# A nanobody against a VapC toxin, residue by residue

The target was a type II toxin-antitoxin system VapC family toxin from Actinomycetota.

Target sequence: MLVIDASATTALCLAEDGFDLVSDTLVAPMLLRSEVLSALQGMQWRREIDPRLADIGVDRLLAAPVRLVRRLEVWRRARDVAQSLGWAKTYDAEYVALAQLHAVPLLTIDDRMRRRVESLIQVRTPSDLPR

Starting nanobody: QVQLVESGGGLVQAGDSLTLSCAASGRLSNILAYGWFRQHPGKEREFVASIFVFFGSKYYADSVKGRFTISRDDVKNMVYLQMNSLKPEDTAVYYCAAGVSFSSSSTSESVRYWGQGTQVTVSS

Here is the predicted structure of the unmutated complex.
């Protein structure tokens, strides 16, 4: 089981093989869908992807094999995490909180996220995953 | 704001091997895929090979499967195409490509950044 963040999820939505690239059970906060949808829209707006690829990405997001967690305990812990790390916002802290609550690693491709949270949780990158 | 510079092209004989290199520079954080396309005289650019940056998956055109290998050095931001068992039909200008996603069905319209190209000529 891995917690997956928006960075890794966006990349998988745009990959030809999609979520077949990851065999682990994936979990995330409810926030994930909003963040990935926003990332795909932003990429299209900046012309980093065309509208056709963005539509494919959205379709894959809506079909993604990611278990979304709806626990209020995630939000309370996310605030504690954000306070302990000195963060003004709690959005990224929700992923950290979920990883702590399930005692599982966070999967990310965001190097800044990795550096900020690796003292609190295990972090995996795609290169760390078994085939 | 991404620059791609190819090198390693040249004239070789059928059956020879050749390695193409592509140096990537600039704002690479939004690049999710690198690839190689080629253009035969009088034809449109066609897909050759691609590599997905974070998951390492590789894709090849059917015409080059088993002969060509794409690879990447993420520390140096280099992309390589190892071309083995070269045929006269492989004669083309080879272009390094960067963007978000490339596949065996990809067209040149899916590419965001192009290199200037390097000529490969395979004589019989």
């Amino acid at each position: 089981m891995l917690v997956i963040d928006a960075s890794a999820t966006t990349a998988l939505c745009l990959a030809e093989d999609g979520f077949d690239l990851v065999s682990d059970t994936l979990v995330a906060p409810m926030l994930l869908r909003s963040e990935v949808l926003s990332a795909l829209q932003g990429m299209q707006w900046r012309r980093e992807i065309d509208p056709r690829l963005a539509d494919i990405g959205v379709d894959r997001l809506l079909a993604a094999p990611v278990r979304l967690v709806r626990r209020l305990e995630v939000w309370r812990r996310a605030r504690d995490v954000a306070q302990s790390l000195g963060w003004a916002k709690t959005y990224d802290a929700e992923y950290v909180a979920l990883a702590q609550l399930h005692a599982v690693p966070l999967l990310t491709i965001d190097d800044r996220m990795r550096r900020r949270v690796e003292s609190l949780i295990q972090v995996r990158t795609p290169s760390d995953l078994p085939r | 704001q991404v620059q791609l510079v190819e090198s390693g092209g040249g004239l070789v004989q059928a059956g020879d091997s050749l390695t193409l290199s592509c140096a990537a520079s600039g704002r690479l954080s939004n690049i999710l895929a690198y690839g190689w396309f080629r253009q035969h005289p009088g034809k449109e650019r066609e897909f050759v090979a691609s590599i997905f940056v974070f998951f390492g998956s590789k894709y090849y055109a059917d015409s080059v499967k088993g002969r060509f290998t794409i690879s990447r050095d993420d520390v140096k931001n280099m992309v390589y195409l190892q071309m083995n068992s070269l045929k006269p039909e492989d004669t083309a200008v080879y272009y390094c490509a960067a963007g978000v996603s490339f596949s065996s069905s990809s067209t040149s319209e899916s590419v965001r950044y192009w290199g200037q190209g390097t000529q490969v000529t395979v004589s019989s």

All structures and binding outcomes here were computed, not measured.

## Contacts across the three binding loops

The first variant combined Phe55Met and Tyr59Arg in the binder's CDR2 loop. Phe55 rested against the target's Leu12, Leu21, Val22 and Pro126, while Tyr59 lay along target Glu16 and hydrogen-bonded to Asp17. Carrying both mutations, the binder was predicted to attach less firmly, so the starting sequence remained the working design. No reliable pose emerged, but flexible chains may have replaced the flat rings poorly.

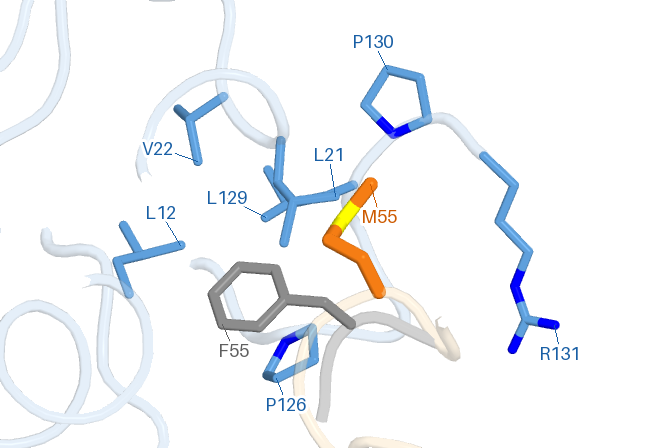
Phe55Met, with the old side chain gray, the new one orange, and target residues including Leu12, Leu21, Val22 and Pro126 blue. Dashes in these pictures mark polar contacts in a single prediction; the text follows the consensus of the predictions, so the two can differ.

Asn30Ile changed a CDR1 residue that hydrogen-bonded to target Glu48. Following this mutation, the target was expected to be bound worse than by the working design. The pose was uncertain, though a greasy side chain plausibly made a poor neighbor for a carboxylate.

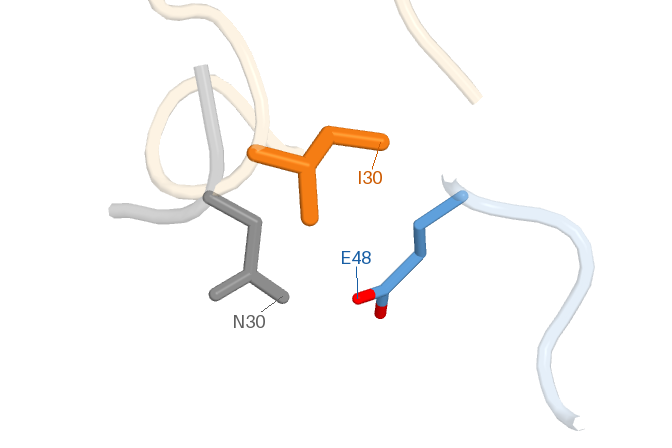
Asn30Ile with target Glu48.

Next came Ser57Arg and Val100Ile. Ser57 grazed target Asp17 and Leu21, and Val100, in CDR3, nestled among the target's Leu14, Met43, Ile49 and Leu53. The variant's modelled affinity was lower than the working design's. Its contacts could not be trusted, but either larger side chain might have crowded the interface.

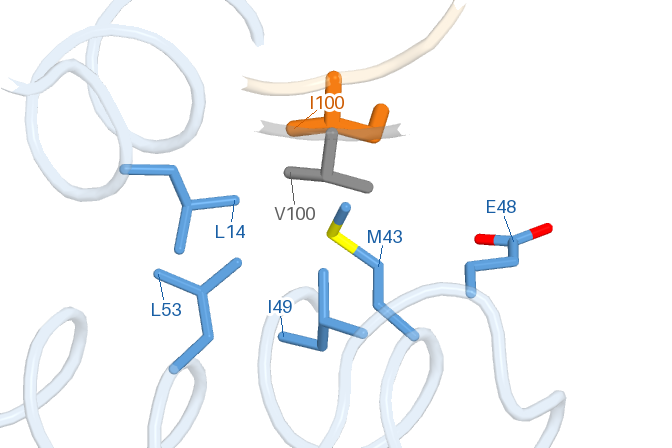
Val100Ile with target Leu14, Met43, Ile49 and Leu53.

Phe54Ala, Ser57Asp and Tyr59Arg altered three CDR2 contacts: Phe54 on target Ile109 and Pro126, Ser57 near target Asp17 and Leu21, and Tyr59 on target Glu16 and Asp17. Predicted binding worsened, and no dependable pose was found. Losing two rings and placing an acid near target Asp17 were both possible causes.

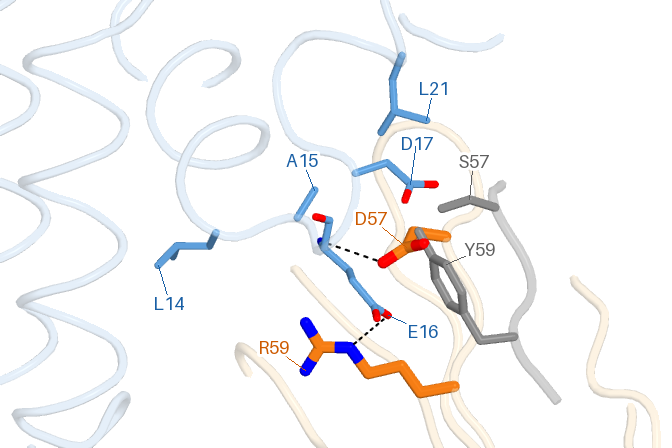
Tyr59Arg and Ser57Asp with target Glu16, Asp17 and Leu21.

Phe55Ile replaced the ring on the target's Leu12, Leu21, Val22 and Pro126 patch, while Phe102Tyr and Ser103Leu changed residues that brushed target Glu16. In this variant, computed recognition of the target was far poorer than in the working design. The binder could not be placed reliably. Isoleucine may have covered the patch badly, although either CDR3 mutation could also have been responsible.

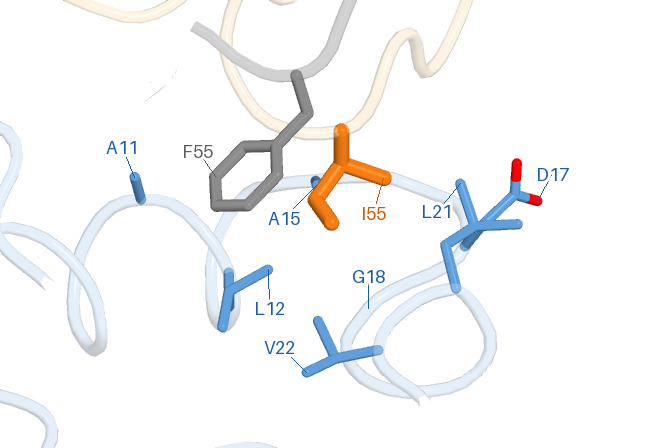
Phe55Ile with target Ala11, Leu12, Leu21 and Val22.

Phe52Val came with Ser101Arg. Phe52 covered target Ala11 and Ala15, and Ser101 hydrogen-bonded to the backbone of target Leu14. With this pair, the binder was expected to hold on less firmly. The geometry stayed unresolved, but valine may have been too short to reach the alanines, or arginine too large to fit.

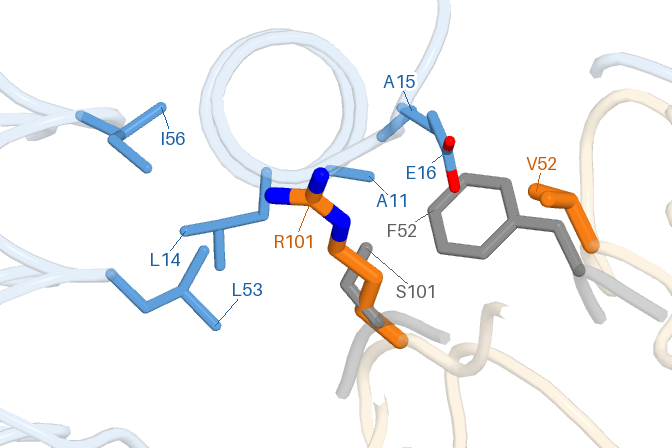
Ser101Arg and Phe52Val with target Ala11, Leu14, Ala15 and Leu53.

Ser101Phe changed only the serine bonded to target Leu14. After this mutation, the target was predicted to be bound worse than by the working design. There was no convincing pose, but a position so near the target's backbone probably lacked room for a ring.

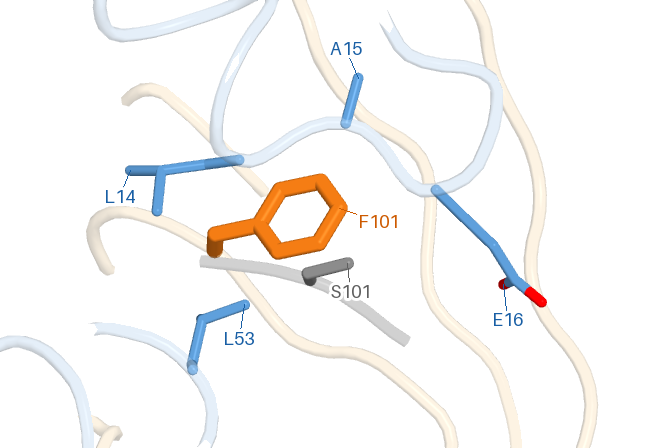
Ser101Phe with target Leu14, Ala15, Glu16 and Leu53.

## The rim and the target's Leu14 to Asp17 stretch

Asn30Ser shortened the binder's hydrogen-bonding partner for target Glu48, and Thr107Asp changed a residue with no lasting target contact. Computed affinity was lower than the working design's, with the pose in doubt. Added negative charge may have been unwelcome against a site rich in acids.

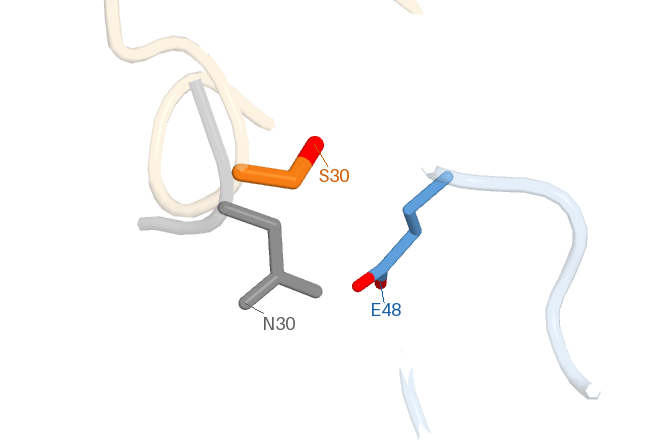
Asn30Ser with target Glu48.

Ser29Phe was paired with Ser104Gly. Ser29 had no regular partner on the target, and Ser104 only skimmed target Glu16. Modelled binding worsened. The old contacts explained little, and new ones could not be established.

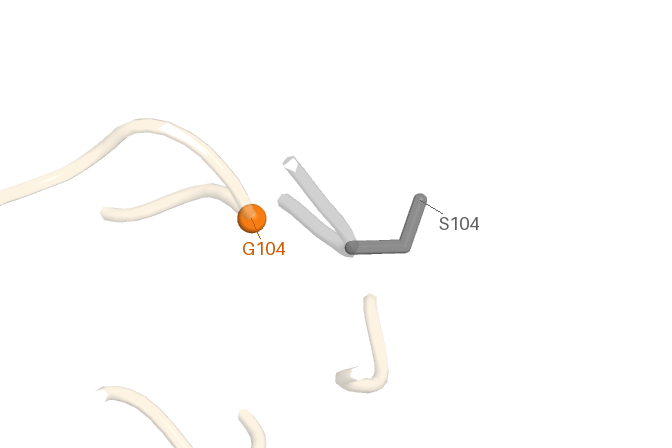
Ser104Gly, with no target residue close enough to draw.

Tyr59Phe and Ser101Leu removed two hydroxyls from residues that hydrogen-bonded to target Asp17 and the target's Leu14 backbone, respectively. Predicted recognition was poorer than in the working design. Without a trustworthy pose, the missing bond to Asp17 and the bulk of leucine both remained candidate reasons.

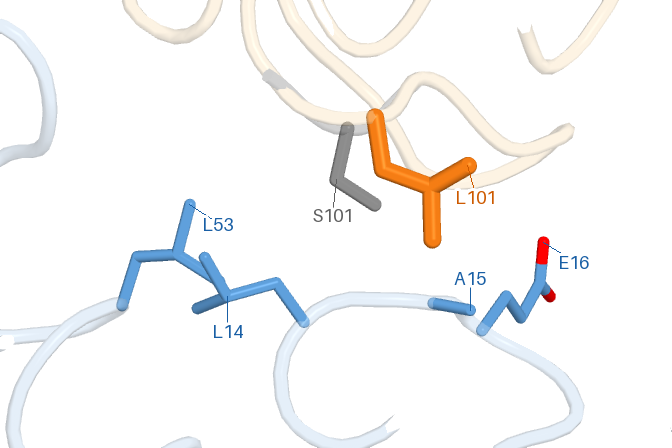
Ser101Leu, laid onto the earlier design's pose, with target Leu14, Ala15, Glu16 and Leu53.

Phe52Tyr added a hydroxyl to the ring over target Ala11 and Ala15, and Ser110Asn changed a residue without a steady contact. Carrying both, the binder was predicted to attach more firmly, and this became the working design. Tyr52 kept target Ala15, and Asn110 hydrogen-bonded to the backbone of target Asp50. That bond may have helped, though neither mutation was tested alone.

Elsewhere, binder Ser101 took over from Val100 in packing against target Leu14. Binder Asn30 lost its bond to target Glu48, and binder Glu109 came near the like charge of target Asp50.

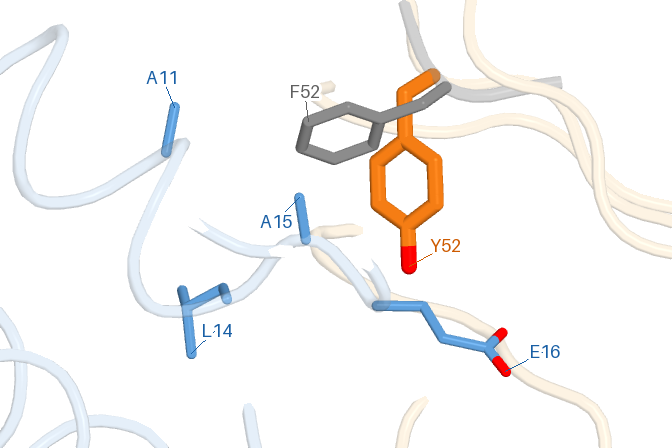
Phe52Tyr with target Ala11, Leu14, Ala15 and Glu16.

## CDR1 and CDR3 outside the contact surface

Ile31Asn replaced a CDR1 side chain that made no persistent target contact. Modelled affinity was higher than the working design's, and the mutation was carried forward. Asn31 made no persistent contact either, so the interface offered no direct explanation.

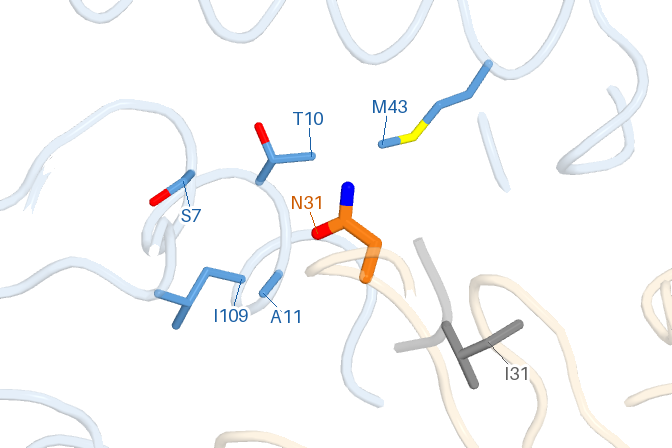
Ile31Asn, with the old binder laid onto the new pose, and target Ser7, Thr10, Ala11, Met43 and Ile109.

Asn30Gly and Asn31Ile replaced two asparagines, neither then in steady contact with the target. Predicted binding worsened. Neither new residue engaged the target, although binder Ser101 gained packing against target Leu53. Undoing the previous mutation probably contributed, and glycine may have loosened the loop.

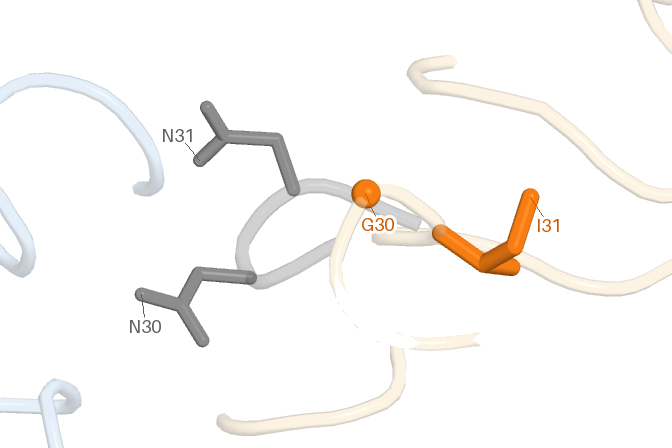
Asn30Gly and Asn31Ile, with the old binder laid onto the new pose and no target residue near enough to draw.

Phe102Ile and Ser106Gly changed two CDR3 residues that lacked stable target contacts at this stage. Computed recognition improved over the working design, and both were kept. Ile102 just reached target Glu16, Gly106 had no steady partner, and binder Tyr52 now also leaned on Glu16. A small adjustment of the loop may have let that ring settle.

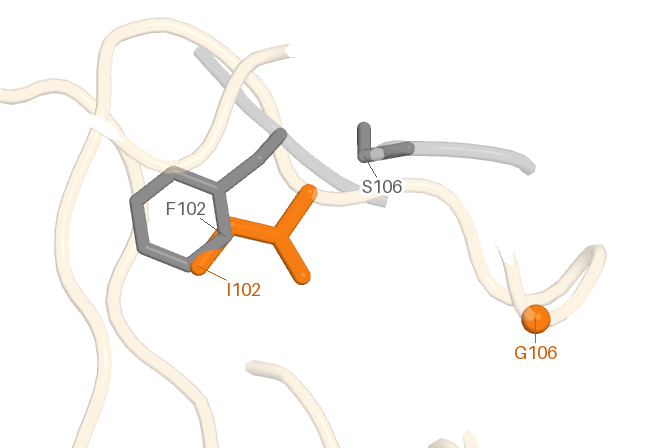
Phe102Ile and Ser106Gly, with no target residue within drawing range.

## The tip of CDR2

Phe54Thr replaced the ring lying against target Ile109 and Pro126. With it, the binder was predicted to attach far less firmly. Thr54 touched target Ala11 and Ile109 but no longer Pro126, suggesting that a small polar residue could not cover this hydrophobic surface as a ring did.

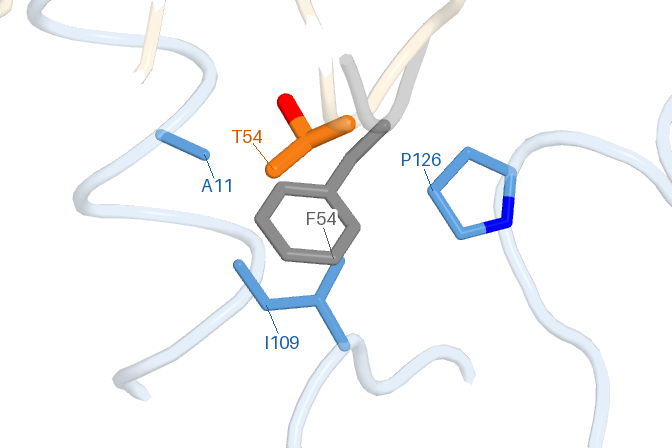
Phe54Thr with target Ala11, Ile109 and Pro126.

Tyr34Met, Val53Trp and Ser108Val all changed residues with no consistent target contact. Following these mutations, the target was expected to be bound far worse than by the working design. No credible pose emerged, and contacts did not explain the loss. The support beneath the loops may have been disturbed.

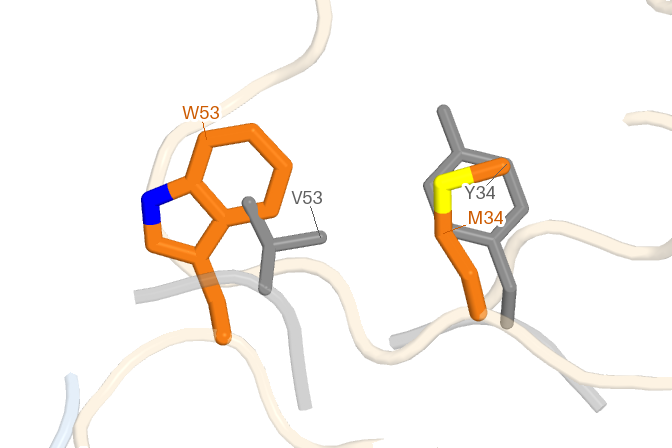
Val53Trp and Tyr34Met, with no target residue close enough to show.

Phe54Leu, Ser101Ile and Ser104His came together. Phe54 sat on target Ile109 and Pro126, Ser101 bonded to the target's Leu14 backbone, and Ser104 by now hydrogen-bonded to target Glu16 through both backbone and side chain. Modelled affinity was far lower than the working design's, and the pose was unsettled. Losing the ring or enlarging either serine could have been to blame.

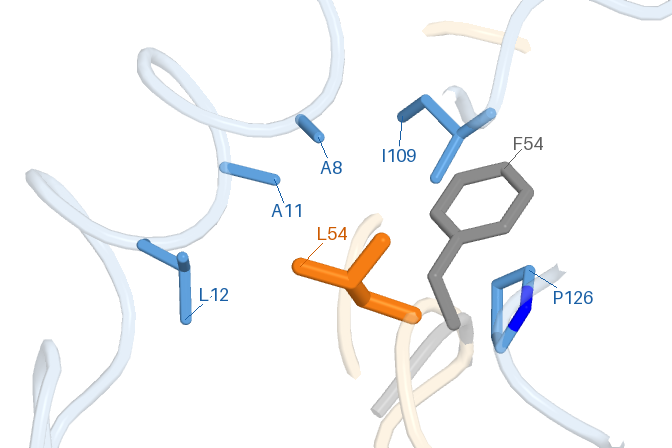
Phe54Leu with target Ala11, Leu12, Ile109 and Pro126.

Val53Trp, Phe54Tyr and Ser101Ala changed a valine with no steady contact, the ring on target Ile109 and Pro126, and the serine bonded to target Leu14. Predicted binding improved, and all three were kept. Trp53 had no steady contact, Tyr54 packed against target Ile109, and Ala101 lightly touched target Leu14 and Leu53. Binder Asn110 lost a hydrogen bond to target Asp50, though its bond to that residue's backbone remained. No single mutation could be credited, but small size seemed to matter more at position 101 than the hydroxyl.

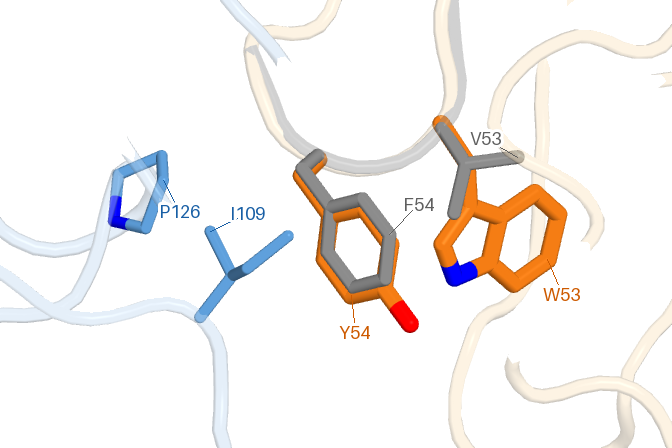
Phe54Tyr and Val53Trp with target Ile109 and Pro126.

## The whole interface

That variant was the best overall, predicted to bind far better than the start and modelled with a confident interface. It carried Ile31Asn, Phe52Tyr, Val53Trp, Phe54Tyr, Ser101Ala, Phe102Ile, Ser106Gly and Ser110Asn.

Final nanobody: QVQLVESGGGLVQAGDSLTLSCAASGRLSNNLAYGWFRQHPGKEREFVASIYWYFGSKYYADSVKGRFTISRDDVKNMVYLQMNSLKPEDTAVYYCAAGVAISSSGTSENVRYWGQGTQVTVSS

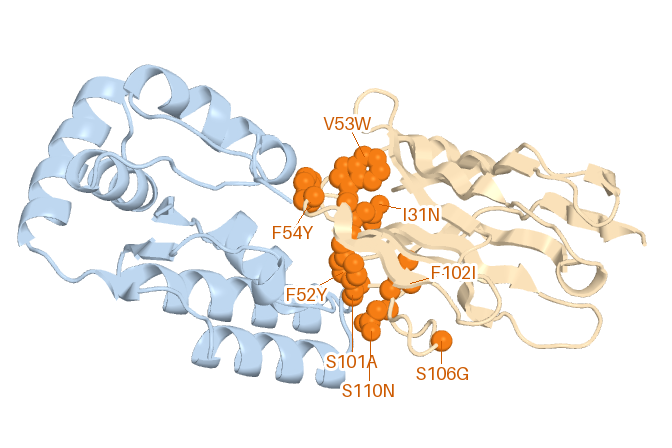
The final complex, with the target pale blue, the binder pale orange, and side chains that differ from the start as orange spheres.

The predictions favored an aromatic CDR2 face: Tyr52 on target Ala15 and Glu16, a ring at 54 on target Ile109, Phe55 on the target's hydrophobic patch around Leu12 and Leu21, and Tyr59 bonded to target Asp17. Of these, only position 54 was tested alone.

In CDR3, the favored design kept hydrophobic Val100 against target Leu14 and Ile49, with a small residue at 101. Polar side chains completed the interface, pairing binder Ser104 with target Glu16 and binder Asn110 with the target's Asp50 backbone. Binder Glu109 and Arg112 formed salt bridges with target Arg52 and Glu48, respectively. Outside the contacts, asparagine was preferred to isoleucine at binder position 31.

The predictions argued most directly against losing the ring at 54 or adding bulk at 101. More tentatively, because those mutations came in groups, they disfavored removing the other CDR2 rings, replacing Ser104, or putting arginine at 57 or 59, despite the target's nearby acids.